# Reshaping a nanobody against a DUF4258 domain-containing protein

The starting design is a nanobody that sets all three of its binding loops, CDR1 to CDR3, against a DUF4258 domain-containing protein from Candidatus Aerophobetes bacterium Ae_b3a. Every structure and outcome here is a computational prediction, and none comes from an assay.

Target sequence: MTLVSPRLEYTMAFDFSRTTSFRLRAKLLRYVILGKKTWRHIIKERHRGHVQYNEKLIRETLQNPDSIRQSEDDLDVYFYIKKAEKYWVGPGISVTTKEFRYLIVVVEKNRRFIITMYTSPKIQGGKQIWP

Starting nanobody sequence: EVQLQESGGGLVQAGGSLRLSCAASGRTRRYYFLGWFRQAPGKEREFVAEILLLVPPTYYADSVKGRFTISRDNAKNTVYLQMNSLKPEDTAVYYCAAWRGDPGDDTYWGQGTQVTVSS

Predicted structure:
């Protein structure tokens, strides 16, 4: 049993009702920008899966990633990667799935904006540049 | 900036298939998304599908899931939309689009290709 109802604000992420972007602290870059359009795009995918992208996990991934990789296809792109410890539940799937997944936050390093984020059972691509 | 050219539209009977192509040229910096939108007469342009260029996920509108597949050929700098099990309500002008995803988002549009599905 979860306390979804009284914790809705806690599990909901960024509130764009009074802003179009957030500046989020990020390892190596000091900050990155999360835009309203980007967030709306991301939450469409979150609502279709059982992955819980919450503000705390996203901030933790940017501030204290397990690793940062640089895309070999675009040297201006960093992947901030953190092992997600929450269970993943698809539509109609039980919460007993114990597979760990990585949260990958995809960042453009020069203008310092978040392009997107997603989860994956494995890390694909990029050259590790941190640690 | 990027230039987008769609092709592959046409007339098809319900239940049939079409494959749309979008060739990208003239690009410099970087769109990170390629996708398809459609617009039926008298309606607003609506999202159909997208593919991200640097990472694996693809996304679809609910109305096309299971019937449409977006894919790309990096060597040809081309994105495809495979449309199966077509319905009359899929009739629209289909537009290819590219965008960066940053707060000052400039979306680049192709000219569109007509898809007509007869009942």
């Amino acid at each position: 049993m979860t306390l979804v109802s009284p914790r809705l604000e806690y599990t909901m992420a960024f509130d764009f009702s009074r802003t179009t972007s957030f500046r989020l602290r990020a390892k190596l870059l000091r900050y990155v920008i999360l835009g309203k359009k980007t967030w709306r795009h991301i939450i469409k995918e979150r609502h279709r899966g059982h992955v819980q992208y919450n503000e705390k996990l996203i901030r933790e991934t940017l501030q204290n990633p397990d690793s940062i990789r640089q895309s070999e296809d675009d040297l201006d792109v960093y992947f901030y990667i953190k092992k997600a410890e929450k269970y993943w539940v698809g539509p109609g799937i039980s919460v007993t799935t114990k597979e760990f997944r990585y949260l990958i936050v995809v960042v453009e390093k020069n203008r310092r904006f978040i392009i997107t984020m997603y989860t994956s059972p494995k890390i694909q691509g990029g050259k590790q540049i941190w640690p | 900036e990027v230039q987008l050219q769609e092709s592959g539209g046409g007339l098809v009977q319900a239940g049939g298939s079409l494959r749309l192509s979008c060739a990208a040229s003239g690009r410099t910096r970087r769109y990170y998304f390629l996708g398809w939108f459609r617009q039926a007469p008298g309606k607003e342009r609506e999202f159909v599908a997208e593919i991200l260029l640097l990472v694996p996920p693809t996304y679809y509108a609910d109305s096309v899931k299971g019937r449409f597949t977006i894919s790309r050929d990096n060597a040809k700098n081309t994105v495809y939309l495979q449309m199966n099990s077509l319905k009359p309500e899929d009739t629209a002008v289909y537009y290819c689009a590219a965008w960066r995803g940053d707060p000052g988002d400039d979306t680049y549009w192709g000219q569109g290709t007509q898809v007509t599905v007869s009942s």

Residues are numbered sequentially along each chain, not by an antibody scheme. In CDR1, Tyr32 and Phe33 lie against target strand residues including Val77 and Ile115, and Phe33 also reaches the target's helical His41. CDR2 stretches from that histidine to the target's Phe79 and Tyr118, while CDR3 meets the target's Thr38, Arg111 and Phe113. Each mutant is built from and compared with the incumbent, the best design so far.

## 1. F33S+E50L+D105Y

Phe33 in CDR1 packs against the target's His41, Ile115 and Thr116. Glu50 in CDR2 hydrogen-bonds to and rests on the same histidine, and Asp105 in CDR3 only grazes the target's Lys37.

The combination is predicted to be severely damaging. The mutant cannot be placed on the target with confidence, so its contacts are unknown. Losing the aromatic ring is a plausible cause, but this mutant cannot separate the three replacements.

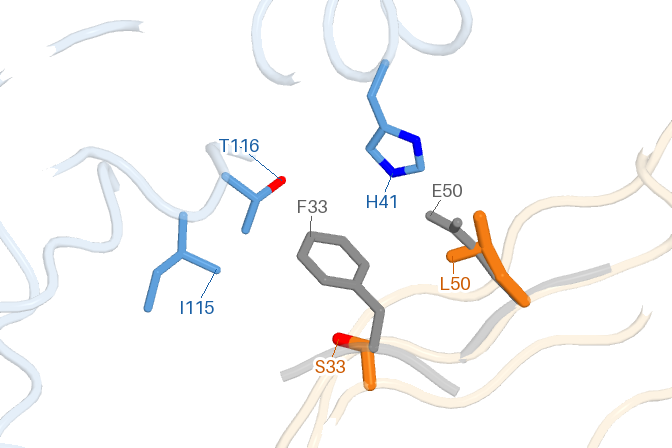
F33S and E50L are overlaid on the earlier pose near target His41, Ile115 and Thr116, with old side chains gray, new ones orange and target residues blue. These views use one predicted model apiece and draw its polar contacts as dashes; the text follows the consensus of the predictions, so the two can differ.

## 2. F33Y+L54H+P57W

Phe33 gains a hydroxyl, and two CDR2 residues change: Leu54, which lies against the target's Asp73, Asp74 and Val77, and Pro57, which rests on the target's Tyr118.

This mutant ranks far lower. Tyr33 hydrogen-bonds to the backbone of target Ile115, His54 bonds to target Asp74, and Trp57 packs on target His47 and Tyr118. However, the pose shifts, parting binder Tyr32 from target Val77 and binder Pro56 from Tyr118. The added bulk may disturb the fit more than the new bonds can repay.

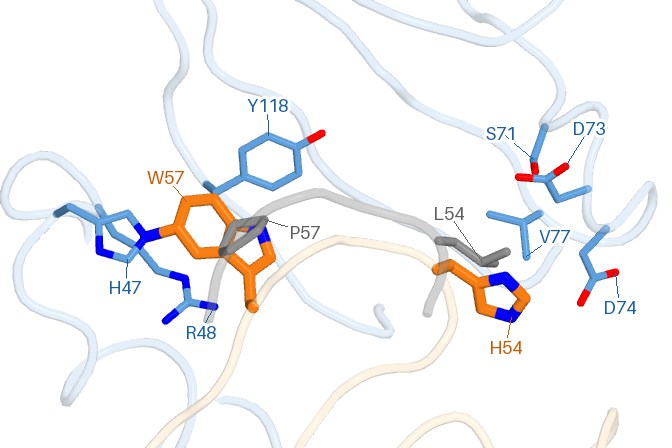
L54H and P57W are shown with target residues including His47, Asp74, Val77 and Tyr118.

## 3. D102Y

Asp102 in CDR3 forms a salt bridge with the target's Arg111 and packs on its Phe113.

The replacement is predicted to be harmful. Tyr102 packs against both residues and binder Asp105 takes over the salt bridge, but binder Val55 loses touch with target Phe79. A large ring probably fits this spot poorly.

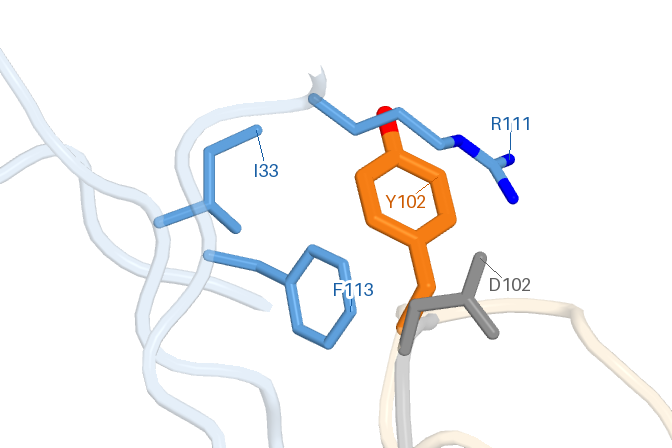
D102Y is shown with target Ile33, Arg111 and Phe113.

## 4. L54F

Leu54 sits where the target's loop residues Asp73 and Asp74 adjoin its strand residue Val77, and touches all three.

Phenylalanine is inferior by the score. It keeps the two aspartates but loses Val77, and a few gains elsewhere do not compensate. Branched leucine seems to suit this corner better than a flat ring.

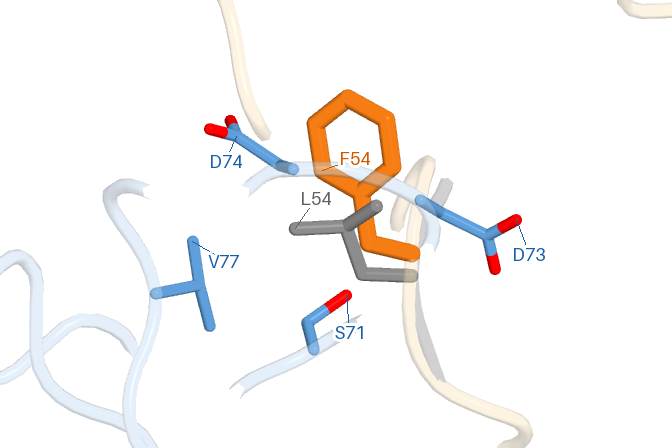
L54F is shown with target Ser71, Asp73, Asp74 and Val77.

## 5. Y32F+Y59H+P103L

Tyr32 hydrogen-bonds to the target's Asp74 and packs on its Val77, Glu108 and Ile115. Tyr59 in CDR2 has no lasting contact, and Pro103 in CDR3 leans on target Phe113.

The set is predicted to be tolerated, without displacing the incumbent. Phe32 keeps the packing but not the hydrogen bond, His59 reaches target His41 and Glu45, and Leu103 makes a backbone hydrogen bond with target Lys37. Binder Arg100 gains a salt bridge to target Glu108, while binder Asp102 loses its own. Gains and losses may simply cancel.

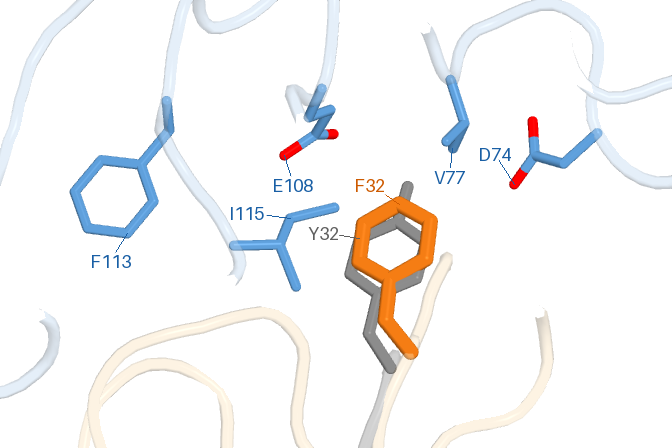
Y32F is shown with target Asp74, Val77, Glu108, Phe113 and Ile115.

## 6. E50D

Glu50, which hydrogen-bonds to and packs on the target's His41, is shortened by one carbon.

The mutant ranks lower. Asp50 keeps the hydrogen bond and gives up the packing. Holding a charge on a shorter side chain may be awkward here, though the contacts alone do not establish the cause.

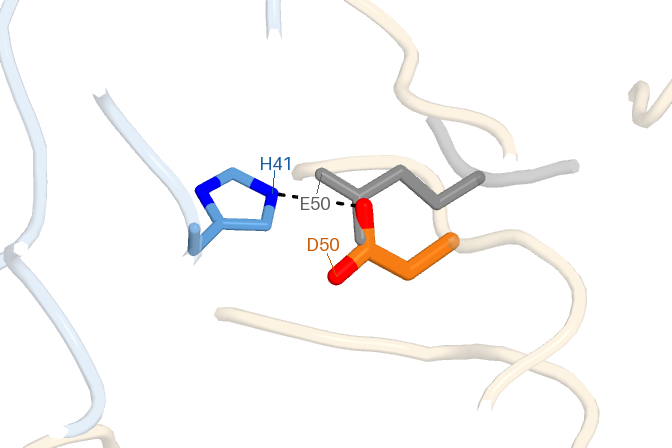
E50D is shown with target His41.

## 7. E50L

The same glutamate, with its two links to target His41, now gives way to a nonpolar side chain.

This is predicted to be harmless but no improvement, so Glu50 stays. Leu50 makes no lasting target contact. Elsewhere, binder Arg30 gains a salt bridge to target Asp76 and binder Tyr32 packs more widely, while binder Val55 and Gly101 each lose a contact. The links from position 50 to His41 thus appear dispensable, so lost packing alone cannot explain the aspartate result. Nor does E50L by itself account for the failure of mutant 1.

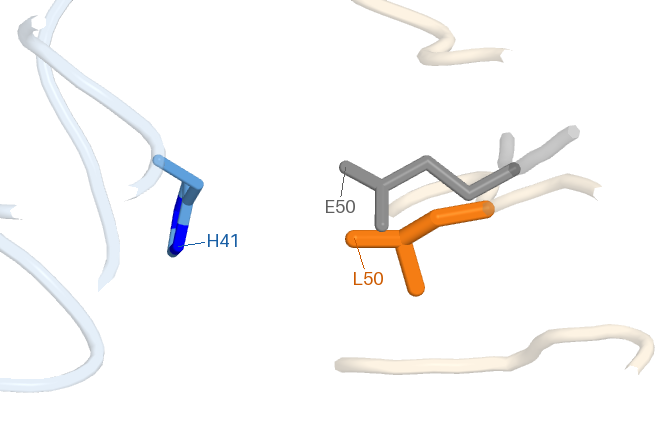
E50L is shown with target His41.

## 8. D102S

Asp102, salt-bridged to the target's Arg111 and packed on its Phe113, becomes a small, neutral residue.

The replacement is predicted to be advantageous, and the mutant becomes the incumbent. Ser102 hydrogen-bonds to Arg111 and still packs on Phe113. The target's Glu108 also gains a hydrogen bond from binder Tyr32 and a salt bridge from binder Arg100. Taken with the tyrosine result, this suggests that the position needs a compact polar group more than a negative charge.

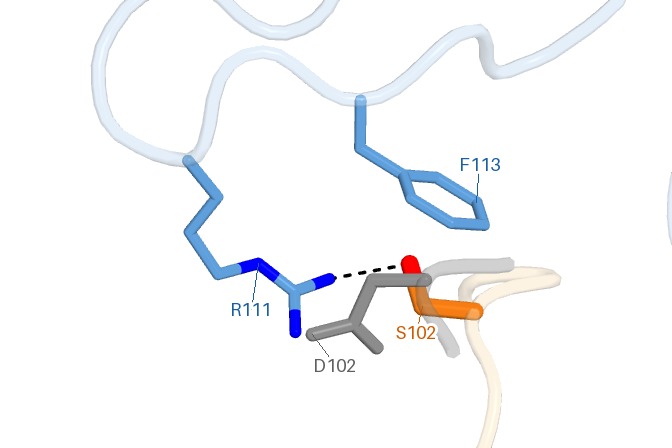
D102S is shown with target Arg111 and Phe113.

## 9. P103S

Pro103, next along CDR3, rests against the target's Phe113.

The mutant ranks about level with the incumbent and is not kept. Ser103 merely brushes target Lys37, Thr38 and Phe113, so the proline's packing probably contributes little.

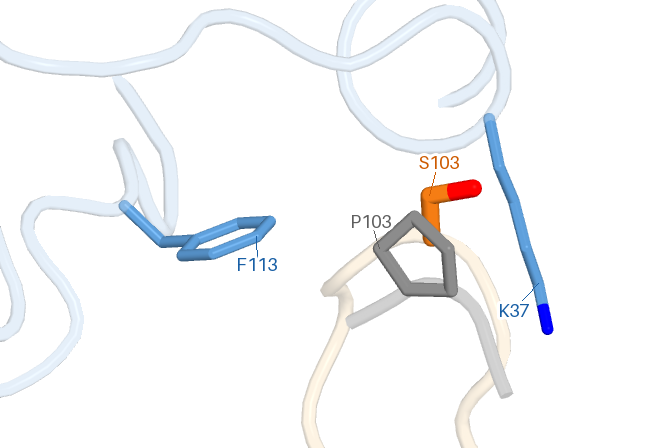
P103S is shown with target Lys37 and Phe113.

## 10. R100S+G101M+D106P

All three positions are in CDR3. Arg100 forms a salt bridge with the target's Glu108 but also presses against its like-charged Arg111. Gly101 makes a backbone hydrogen bond with target Thr38, and Asp106 has no lasting contact.

The mutant is superior by the score and becomes the incumbent. Ser100 only skims the target, Met101 packs on the target's helical Lys37 and His41, and Pro106 stays clear of the interface. The salt bridge and backbone bond disappear, as do the contacts between binder Tyr32 and Glu108. Relief of charge repulsion and new packing on the helix may outweigh these losses, but no single replacement can be credited.

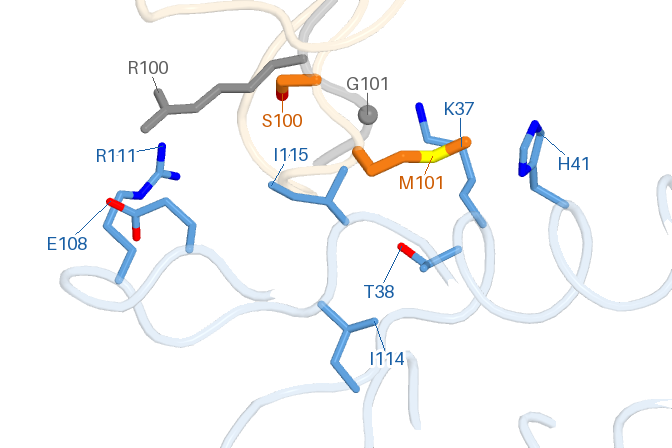
R100S and G101M are shown with target residues including Lys37, Thr38, His41, Glu108 and Arg111.

## 11. T107D

Thr107, late in CDR3, has no persistent contact with the target.

The replacement is predicted to be harmful. Asp107 forms a salt bridge with target Lys37, and binder Tyr32 and Trp99 gain packing, so the contacts do not explain the decline. An added ion pair is no guarantee of a better design.

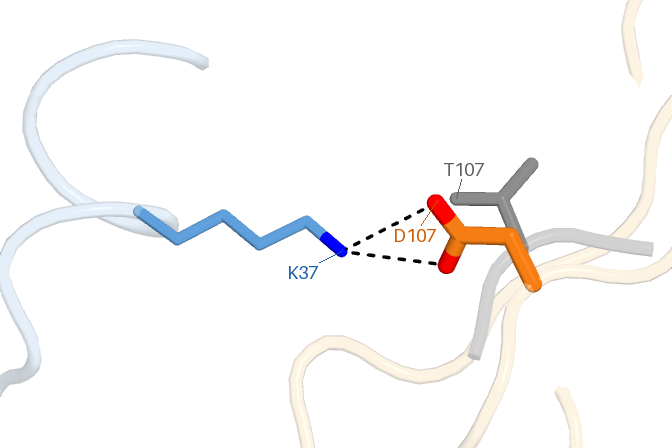
T107D is shown with target Lys37.

## 12. R29S

Arg29 lies in CDR1 and does not steadily touch the target.

Serine is predicted to be tolerated, and the incumbent stands. It makes no steady contact either, which suggests that this side chain matters little to the interface.

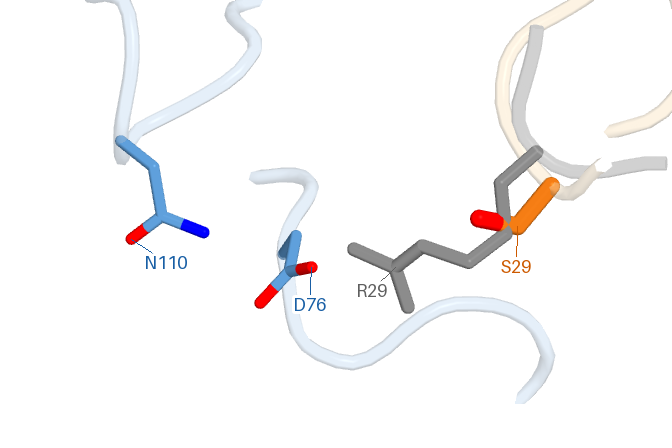
R29S is shown with target Asp76 and Asn110.

## 13. F33V

In the incumbent, Phe33 spans the target's helical His41 and strand residue Ile115.

The mutant is inferior by the score. Val33 has no lasting hold on either. Binder Met101 picks up Ile115 and a backbone bond to target Thr38, but leaves target Lys37. Valine is hydrophobic yet probably too short for the gap, which would also fit the result of the mutant carrying Ser33.

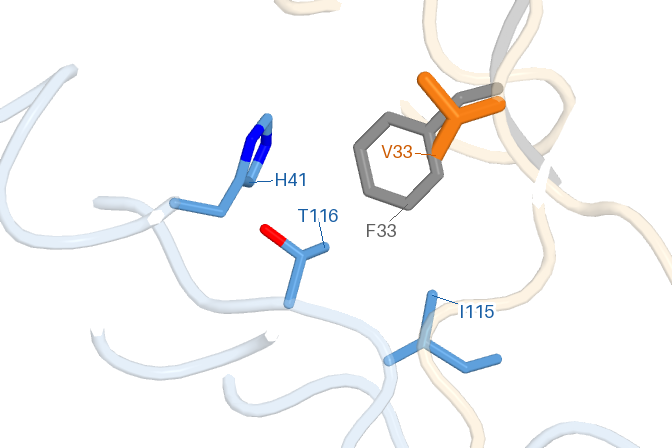
F33V is shown with target His41, Ile115 and Thr116.

## 14. G104D

Gly104 in CDR3 has no regular partner on the target.

The replacement is predicted to be harmless, with no gain, and is not carried forward. Asp104 also finds no partner, so the extra charge apparently goes unused.

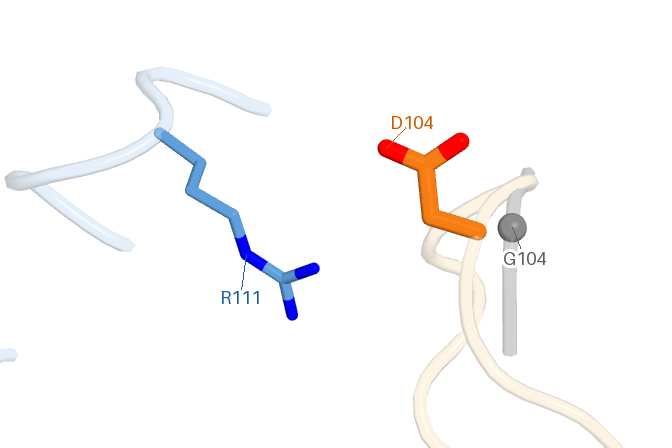
G104D is shown with target Arg111.

## 15. P56Q

Pro56 in CDR2 packs on the target's Tyr118, along with its neighbors Val55 and Pro57.

The replacement is predicted to be strongly damaging. Gln56 leaves the tyrosine and only grazes target Gln124. Proline likely supplies both a nonpolar surface for the aromatic ring and a backbone constraint that shapes the loop.

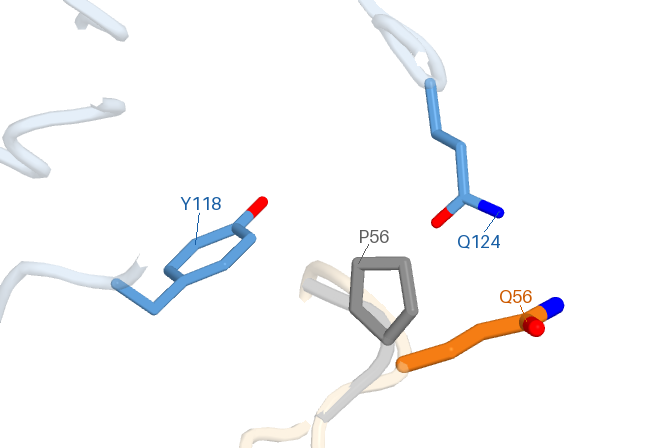
P56Q is shown with target Tyr118 and Gln124.

## The final design and what the target favors

The best design is mutant 10, which carries R100S+G101M+D102S+D106P. It ranks far higher than the start, and its interface is predicted with confidence.

Final nanobody sequence: EVQLQESGGGLVQAGGSLRLSCAASGRTRRYYFLGWFRQAPGKEREFVAEILLLVPPTYYADSVKGRFTISRDNAKNTVYLQMNSLKPEDTAVYYCAAWSMSPGDPTYWGQGTQVTVSS

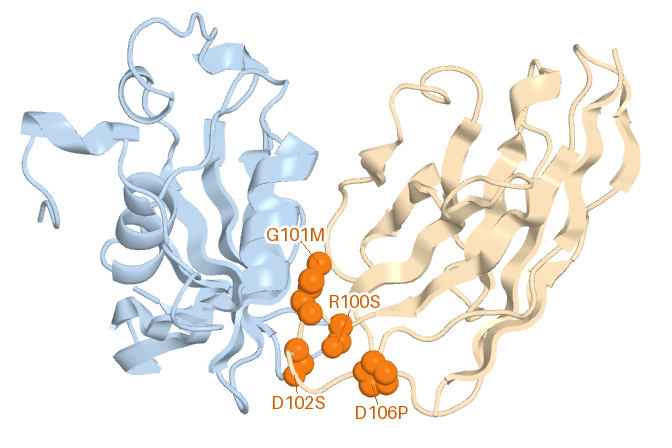
The final complex is shown with the target pale blue, the binder pale orange and the side chains that differ from the start as orange spheres.

The predictions favor keeping the hydrophobic contacts of CDR1 and CDR2. Binder Phe33 spans target His41 and Ile115, and an aromatic ring at position 32 covers target Val77 and Ile115. Leucine at 54 fits beside target Asp73, Asp74 and Val77. Binder Val55, Pro56 and Pro57 gather on target Tyr118, with Pro56 the most sensitive of the positions tested singly.

In CDR3, they favor a small polar residue at 102, facing target Arg111 and Phe113, while binder Asp105 supplies the salt bridge to that arginine. They also favor Ser100, Met101 and Pro106 as a set, which removes a positive charge beside Arg111 and lays a flexible nonpolar side chain on target Lys37 and His41.

The changes to avoid, by these predictions, are shrinking position 33, placing rings at 54 or 102, trading Pro56 for glutamine, and putting aspartate at 50 or 107. On this target, a close fit appears to matter more than extra hydrogen bonds or salt bridges.